Scientist: One arginine stands out on this target, the DUF6965 domain-containing protein from *Pedobacter*: it sits in a short loop between two strands, and the antibody Fv crowds around it. Here are the sequences, numbered sequentially along each chain, with HC for the heavy chain and LC for the light.

Target: MSIEELEAYFTGINLPDQIELERGVMVMNVPLFLESHLNYVKINPDLRSAEVFIHRLNQLKDRLEELNA

Starting design: VH: QVQLVQSGAEVKKPGASVKVSCRASGYDVTFQPTSWVRQAPGQGLEWMGWILPYVNNIDYSQKLQGRVTMTTDTSTNTVYMELRTLQSDDTAVYYCARNAFFDGSGSDDSGLDVWGQGTTVTVSS VL: DVVMTQSPLSLPVTLGQPASISCRSSQSLVYRDGNTYLNWFQQGPGQSPRRLIYKVSNRASGVPDRFSGSGSGTDFTLKISRVEAEDVGVYYCMQDVQLPYTFGGGTKVEIK

Colleague: That is target Arg23. Beside it are acidic Glu20 and Glu22, a Val25-Met26-Val27 strand, and helices offering Val52, Phe53, His55 and Arg56. One caution: the structures and the outcomes alike come from a computer model, and no experiment has tested them.

Scientist: LC Tyr31 is in CDR-L1. What does Y31H do there?

Colleague: It is predicted to be harmless, about level with the starting design, which stays the current lead. Tyr31 packs on target Glu22 and Arg23, and its side chain hydrogen-bonds to the Arg23 backbone. His31 keeps only the packing on Arg23. Probably the smaller aromatic ring does enough here.

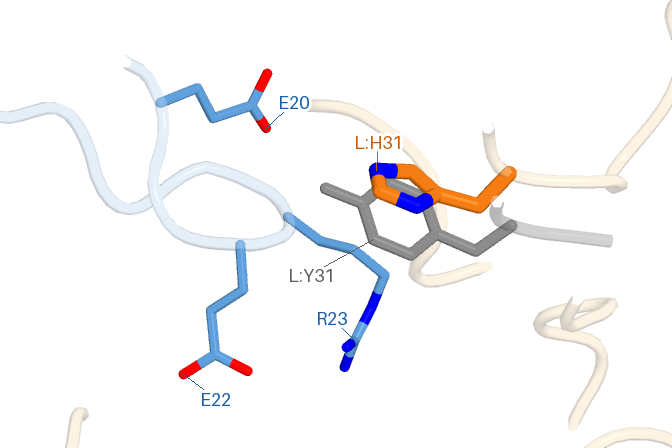
LC Y31H, with the old side chain in gray, the new one in orange, and target residues Glu20, Glu22 and Arg23 in blue. Each close-up shows one of several predicted models, with close polar atoms joined by dashes; the text goes by what most predictions agree on, which may be fewer bonds.

Scientist: Next door, R32F swaps a positive charge for an aromatic ring. How does that mutant fare?

Colleague: This substitution, too, is predicted to be harmless, and the current lead is unchanged. LC Arg32 forms salt bridges with target Glu20 and Glu66, though it also lies near the like-charged Arg63. Phe32 gives up the salt bridges but packs on Arg63 and Glu66. Its bulk plausibly makes up for the lost charge.

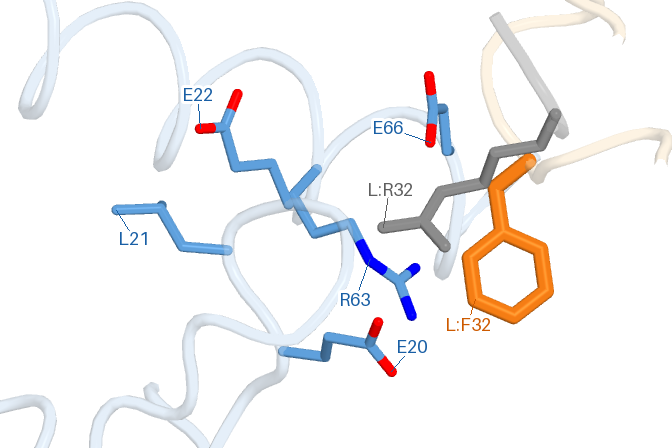
LC R32F, shown with target residues Glu20, Leu21, Glu22, Arg63 and Glu66.

Scientist: What about a double mutant, HC S110Y in CDR-H3 with LC D96T in CDR-L3?

Colleague: The pair is predicted to be harmful, so it is dropped. HC Tyr110 gains packing and a hydrogen bond with target Glu22. LC Asp96, however, has a salt bridge with Arg23 that Thr96 cannot form, keeping only the backbone hydrogen bond. HC Phe101 also loses its packing on Glu22 and Val25. Losing the negative charge opposite Arg23 is a likely cost, but the two substitutions can't be separated.

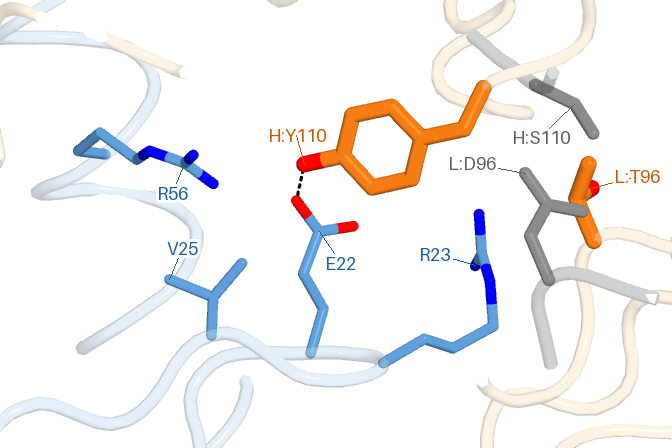
HC S110Y with LC D96T, shown with target residues Glu22, Arg23, Val25 and Arg56.

Scientist: And HC Y54S in CDR-H2, paired with LC V97S in CDR-L3? Both side chains become small and polar.

Colleague: Together they are predicted to be helpful, and this mutant becomes the current lead. The contacts don't explain why. HC Tyr54 packs on target His37 and Phe53 and hydrogen-bonds to Arg56; Ser54 keeps only Phe53. LC residue 97 has just a marginal contact with Arg23 either way. HC Trp50 does add packing on Val25, but two hydrogen bonds elsewhere disappear. Credit belongs to the pair.

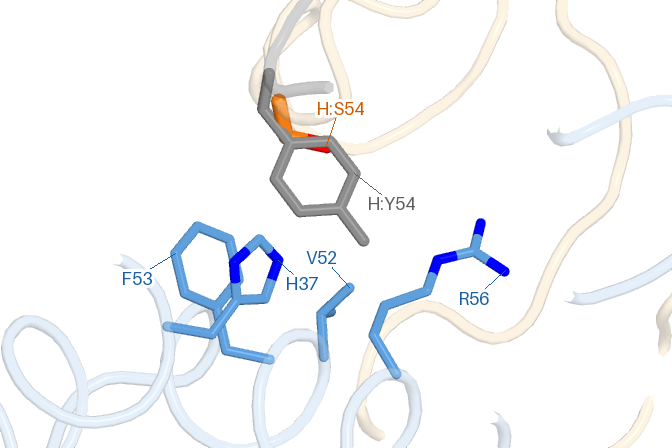
HC Y54S, shown with target residues His37, Val52, Phe53 and Arg56.

Scientist: Back to LC Arg32, now with R32M. Can a flexible, uncharged side chain serve?

Colleague: R32M is predicted to be harmful, and Arg32 stays. Met32 loses the salt bridges, as Phe32 does, but keeps only a marginal contact with target Glu66. So the missing charge may matter most when no broad packing replaces it. The comparison is imperfect, since the Phe and Met mutants start from different leads.

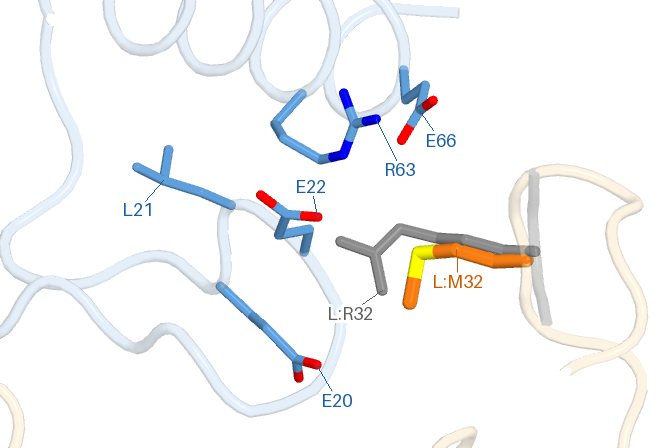
LC R32M, shown with target residues Glu20, Leu21, Glu22, Arg63 and Glu66.

Scientist: In CDR-H3, what happens with HC F101S?

Colleague: That substitution is predicted to be harmful. Phe101 packs on target Glu22 and Val25, while Ser101 has no steady contact. Neighboring Phe102 shifts onto Glu22 and Val25, but gives up Val52 and His55 in doing so. A small polar side chain probably can't replace the greasy ring. The current lead keeps Phe101.

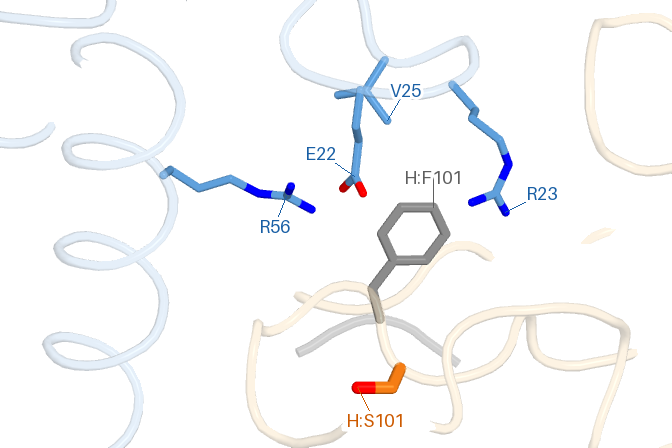
HC F101S, shown with target residues Glu22, Arg23, Val25 and Arg56.

Scientist: HC Gln32, in CDR-H1, has no steady target contact. What does Q32L change?

Colleague: It is predicted to be helpful, and Leu32 joins the current lead. Leu32 doesn't touch the target steadily either, so any benefit must be indirect. Around it, three neighbors gain contacts with target Arg56: a hydrogen bond from the Phe31 backbone, another from Ser54, and packing by Val55. How Leu32 brings this about isn't visible in the contacts.

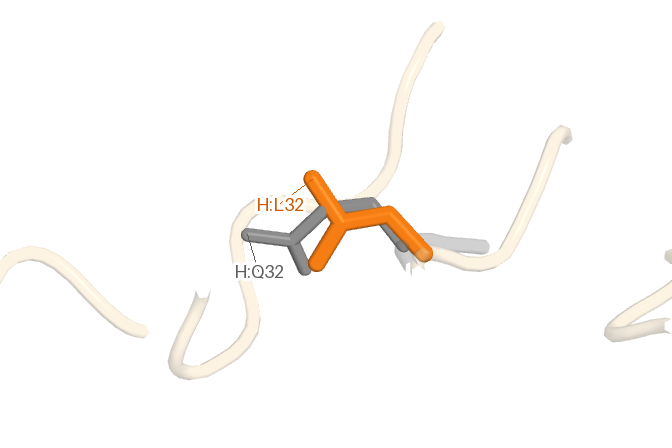
HC Q32L, with no target residue close enough to be drawn.

Scientist: Then HC F102T, the other phenylalanine in CDR-H3?

Colleague: Strongly harmful, by prediction, and discarded. Phe102 packs on target Val52 and His55; Thr102 only grazes His55. The hydrogen bonds to Arg56 from residues 31 and 54 vanish too. The simplest inference is that threonine is too small to fill the space of the aromatic ring.

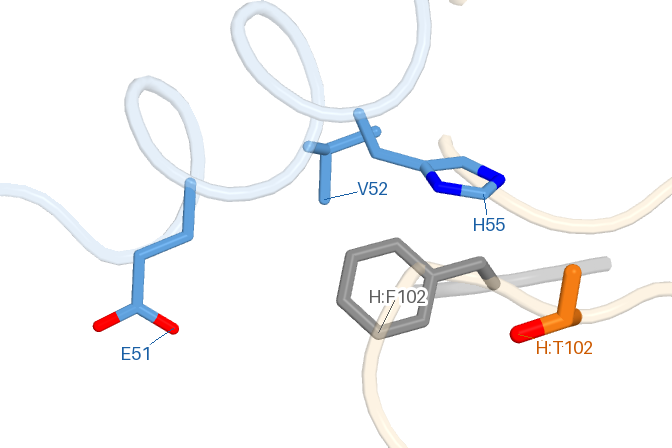
HC F102T, shown with target residues Glu51, Val52 and His55.

Scientist: HC F31L in CDR-H1 trades a ring for a smaller hydrophobic side chain. Better, worse or neither?

Colleague: It is predicted to be helpful, so Leu31 enters the current lead. Phe31 packs on target Tyr40, Ser49 and Phe53. Leu31 gives up Tyr40 but keeps the other two, along with the backbone hydrogen bond to Arg56. HC Asn57 also gains packing on Met26. Leucine may simply be large enough here.

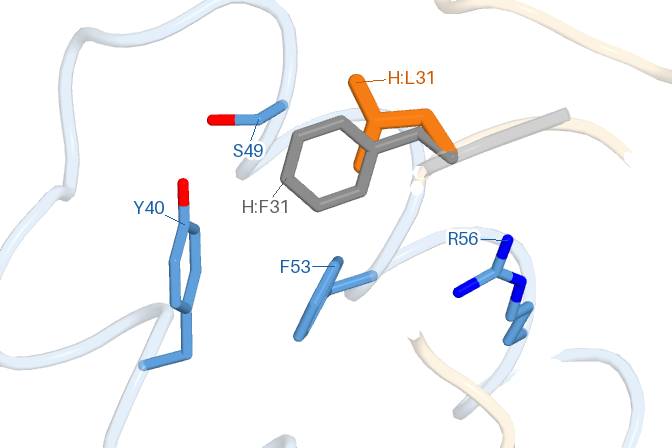
HC F31L, shown with target residues Tyr40, Ser49, Phe53 and Arg56.

Scientist: What if that position becomes proline, L31P, alongside HC F101Y?

Colleague: This double mutant is predicted to be strongly harmful. Pro31 packs on target Val52 and Phe53 but loses the backbone hydrogen bond to Arg56. Tyr101 leaves Glu22, Arg23 and Val25 for Val52. Proline's backbone has no N-H to offer, which may contribute, but the damage can't be divided between the two. The current lead stands.

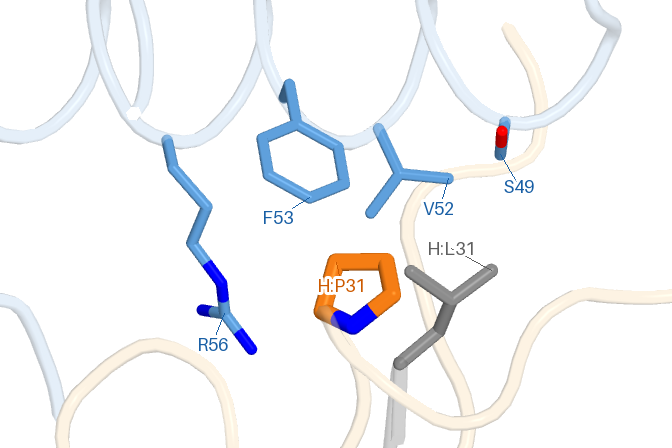
HC L31P, shown with target residues Ser49, Val52, Phe53 and Arg56.

Scientist: HC Asp103 is also in CDR-H3. How does D103F do?

Colleague: Phe103 is predicted to be strongly harmful. Asp103 makes only marginal contacts with target Arg48 and Val52, and Phe103 makes no steady ones. HC Val55 also loses its packing on Val27. Perhaps a large greasy side chain with nowhere to pack is a liability, but such small contact changes hardly account for so large a drop.

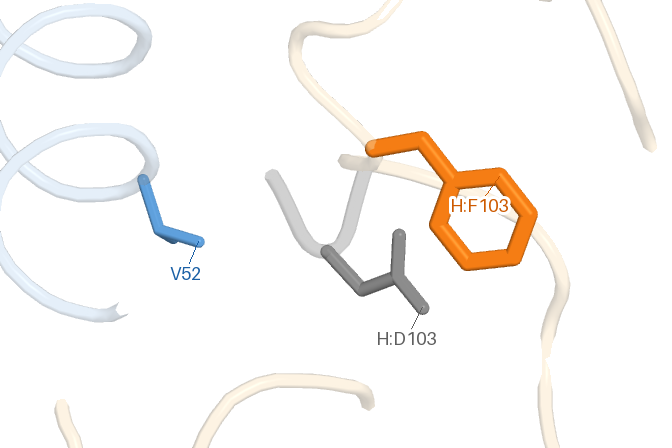
HC D103F, shown with target residue Val52.

Scientist: And HC N57P, in CDR-H2?

Colleague: Also strongly harmful, as predicted, and not kept. In the current lead, the Asn57 side chain hydrogen-bonds to the backbone of target Met26 and packs on that residue. Pro57 packs on Met28 instead, and its side chain cannot hydrogen-bond at all. That loss is a reasonable suspect.

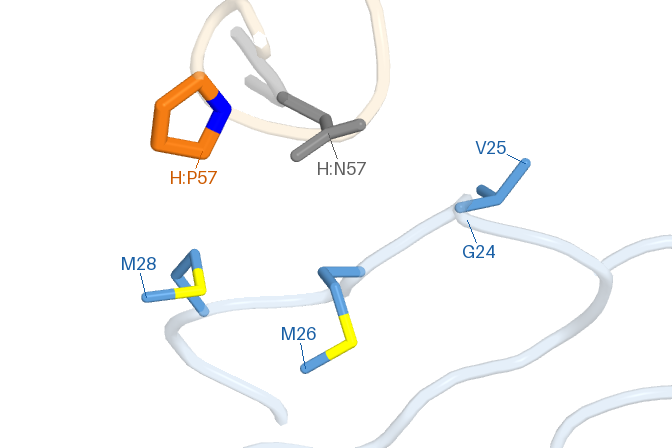
HC N57P, shown with target residues Gly24, Val25, Met26 and Met28.

Scientist: HC D109S removes a negative charge from CDR-H3, near Arg23. Does that matter?

Colleague: Apparently not: D109S is predicted to be harmless, and the current lead is unchanged. Asp109 offers target Arg23 a backbone hydrogen bond, not a salt bridge. Ser109 loses that bond and retains a marginal contact, so the bond looks dispensable.

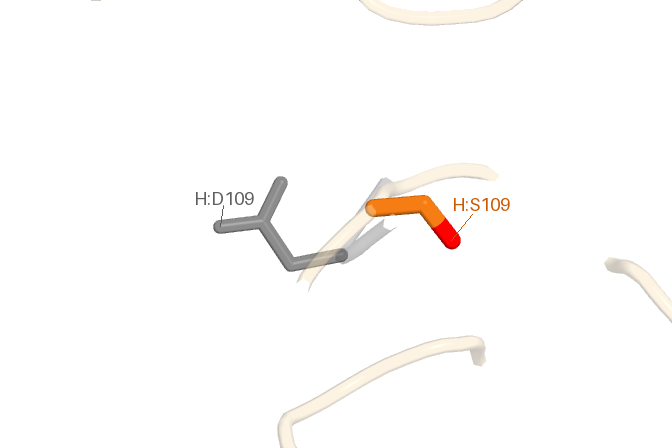
HC D109S, with no target residue close enough to be drawn.

Scientist: Return to HC Asp103. What about D103Y?

Colleague: Tyr103 is predicted to be harmless, neither gaining nor losing ground, so Asp103 remains. Unlike Phe103, it packs on target Arg48 and Val52 and makes a backbone hydrogen bond to Arg48. The polar hydroxyl may make tyrosine easier to accommodate than phenylalanine, though the contacts don't prove it.

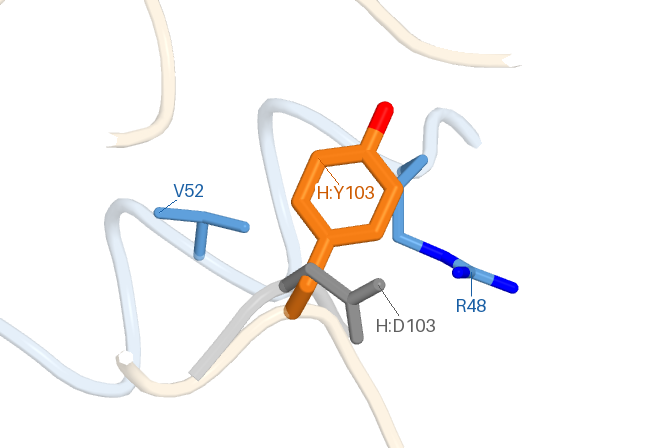
HC D103Y, shown with target residues Arg48 and Val52.

Scientist: LC L99A trims a side chain in CDR-L3. Is the bulk needed?

Colleague: Little, it seems: the substitution is predicted to be harmless, with no change of lead. Leu99 packs on target Gly24, and Ala99 barely reaches it. Glycine has no side chain to pack against, so there may be little to lose.

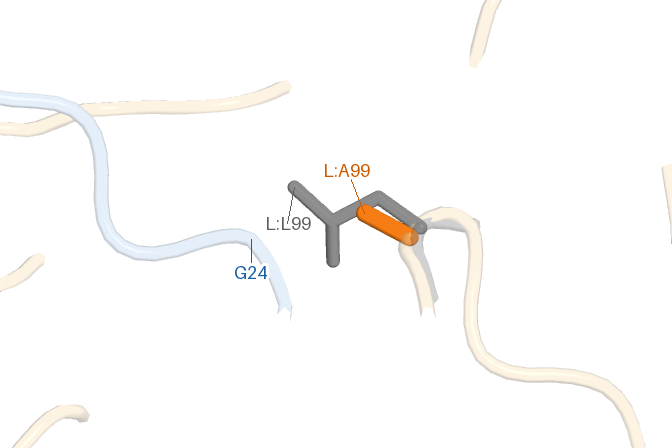
LC L99A, shown with target residue Gly24.

Scientist: How about HC F101L with G104T, both in CDR-H3?

Colleague: Together they are predicted to be strongly harmful. Leu101 keeps target Glu22 but loses Arg23 and Val25. Thr104 gains packing on His55, while Phe102 leaves Val52 for Arg56 and Gln59. Leucine may be a poor stand-in for the ring, yet G104T could share the blame. The current lead is kept.

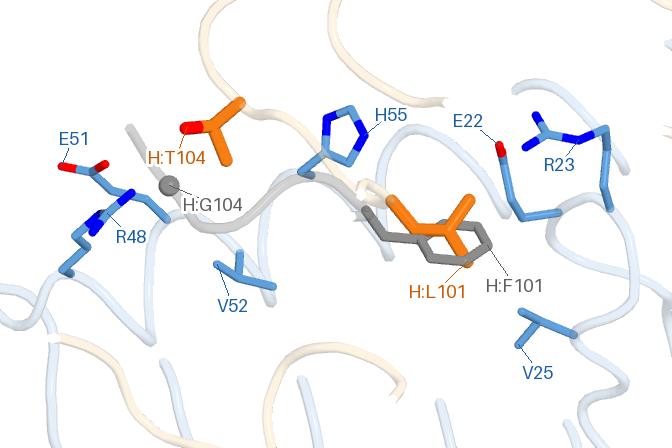
HC F101L with G104T, shown with target residues Glu22, Arg23, Val25, Arg48, Glu51, Val52 and His55.

Scientist: And HC L31F, reversing the earlier change, together with L52F in CDR-H2?

Colleague: That mutant is predicted to be harmful. Phe31 keeps the contacts with target Ser49, Phe53 and Arg56, and Phe52 adds Arg56 to its packing on Val25. Against that, Asn57 loses its packing on Met26 and Val55 shifts from Val27 to Val25. Since Leu31 is already predicted to beat Phe31, the reversal alone could explain the drop; L52F remains unresolved.

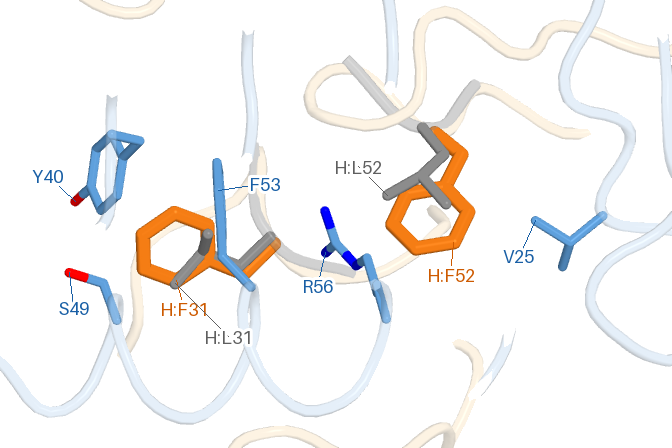
HC L31F with L52F, shown with target residues Val25, Tyr40, Ser49, Phe53 and Arg56.

Scientist: What does HC N57K do, with a long, charged side chain in place of Asn57?

Colleague: It is predicted to be harmful, less severely than proline. Lys57 still packs on target Met26 but lacks the hydrogen bond to its backbone, and Val55 loses Val27. Both replacements lose that bond, which fits a role for it.

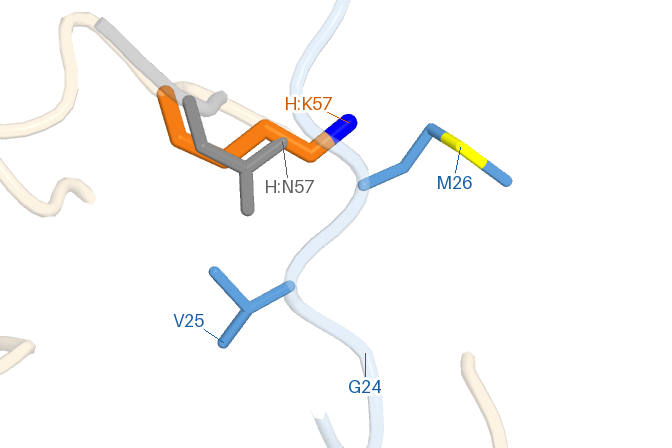
HC N57K, shown with target residues Gly24, Val25 and Met26.

Scientist: Where does that leave the design?

Colleague: The current lead is the final design. It carries HC F31L, Q32L and Y54S plus LC V97S, and is predicted to be far better than the start, with a confidently modelled interface.

Final design: VH: QVQLVQSGAEVKKPGASVKVSCRASGYDVTLLPTSWVRQAPGQGLEWMGWILPSVNNIDYSQKLQGRVTMTTDTSTNTVYMELRTLQSDDTAVYYCARNAFFDGSGSDDSGLDVWGQGTTVTVSS VL: DVVMTQSPLSLPVTLGQPASISCRSSQSLVYRDGNTYLNWFQQGPGQSPRRLIYKVSNRASGVPDRFSGSGSGTDFTLKISRVEAEDVGVYYCMQDSQLPYTFGGGTKVEIK

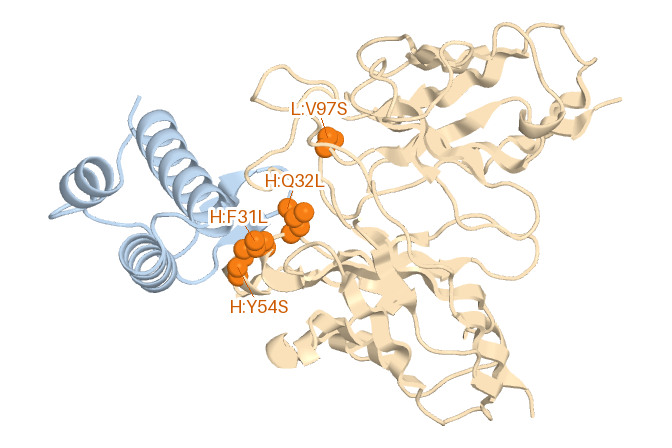
The whole final complex, with the target in pale blue, the binder in pale orange, and the side chains that differ from the start as orange spheres.

Scientist: So what does this target want from a binder?

Colleague: The predictions favor hydrophobic bulk from CDR-H3 first. HC Phe102 should stay aromatic against target Val52 and His55, since threonine is strongly harmful. HC Phe101 belongs against Glu22, Arg23 and Val25: serine is harmful alone, while tyrosine and leucine fail only in pairs, so they are less certain.

In CDR-H1, leucine is favored over phenylalanine at HC 31, and proline is suspect. Leucine at HC 32 helps without touching the target. In CDR-H2, keep HC Asn57, whose side chain reaches the Met26 backbone; avoid proline and lysine. Serine at HC 54 is favored only as part of a pair.

Around the charges, LC Arg32 suits Glu20 and Glu66; phenylalanine is tolerated, methionine is not. An acid at LC 96 makes sense opposite Arg23, though its loss is tested only in a pair. At HC 103, aspartate or tyrosine is acceptable, but phenylalanine is to be avoided. LC 31, LC 99 and HC 109 look tolerant, at least to histidine, alanine and serine respectively, which makes them the places with more freedom to vary.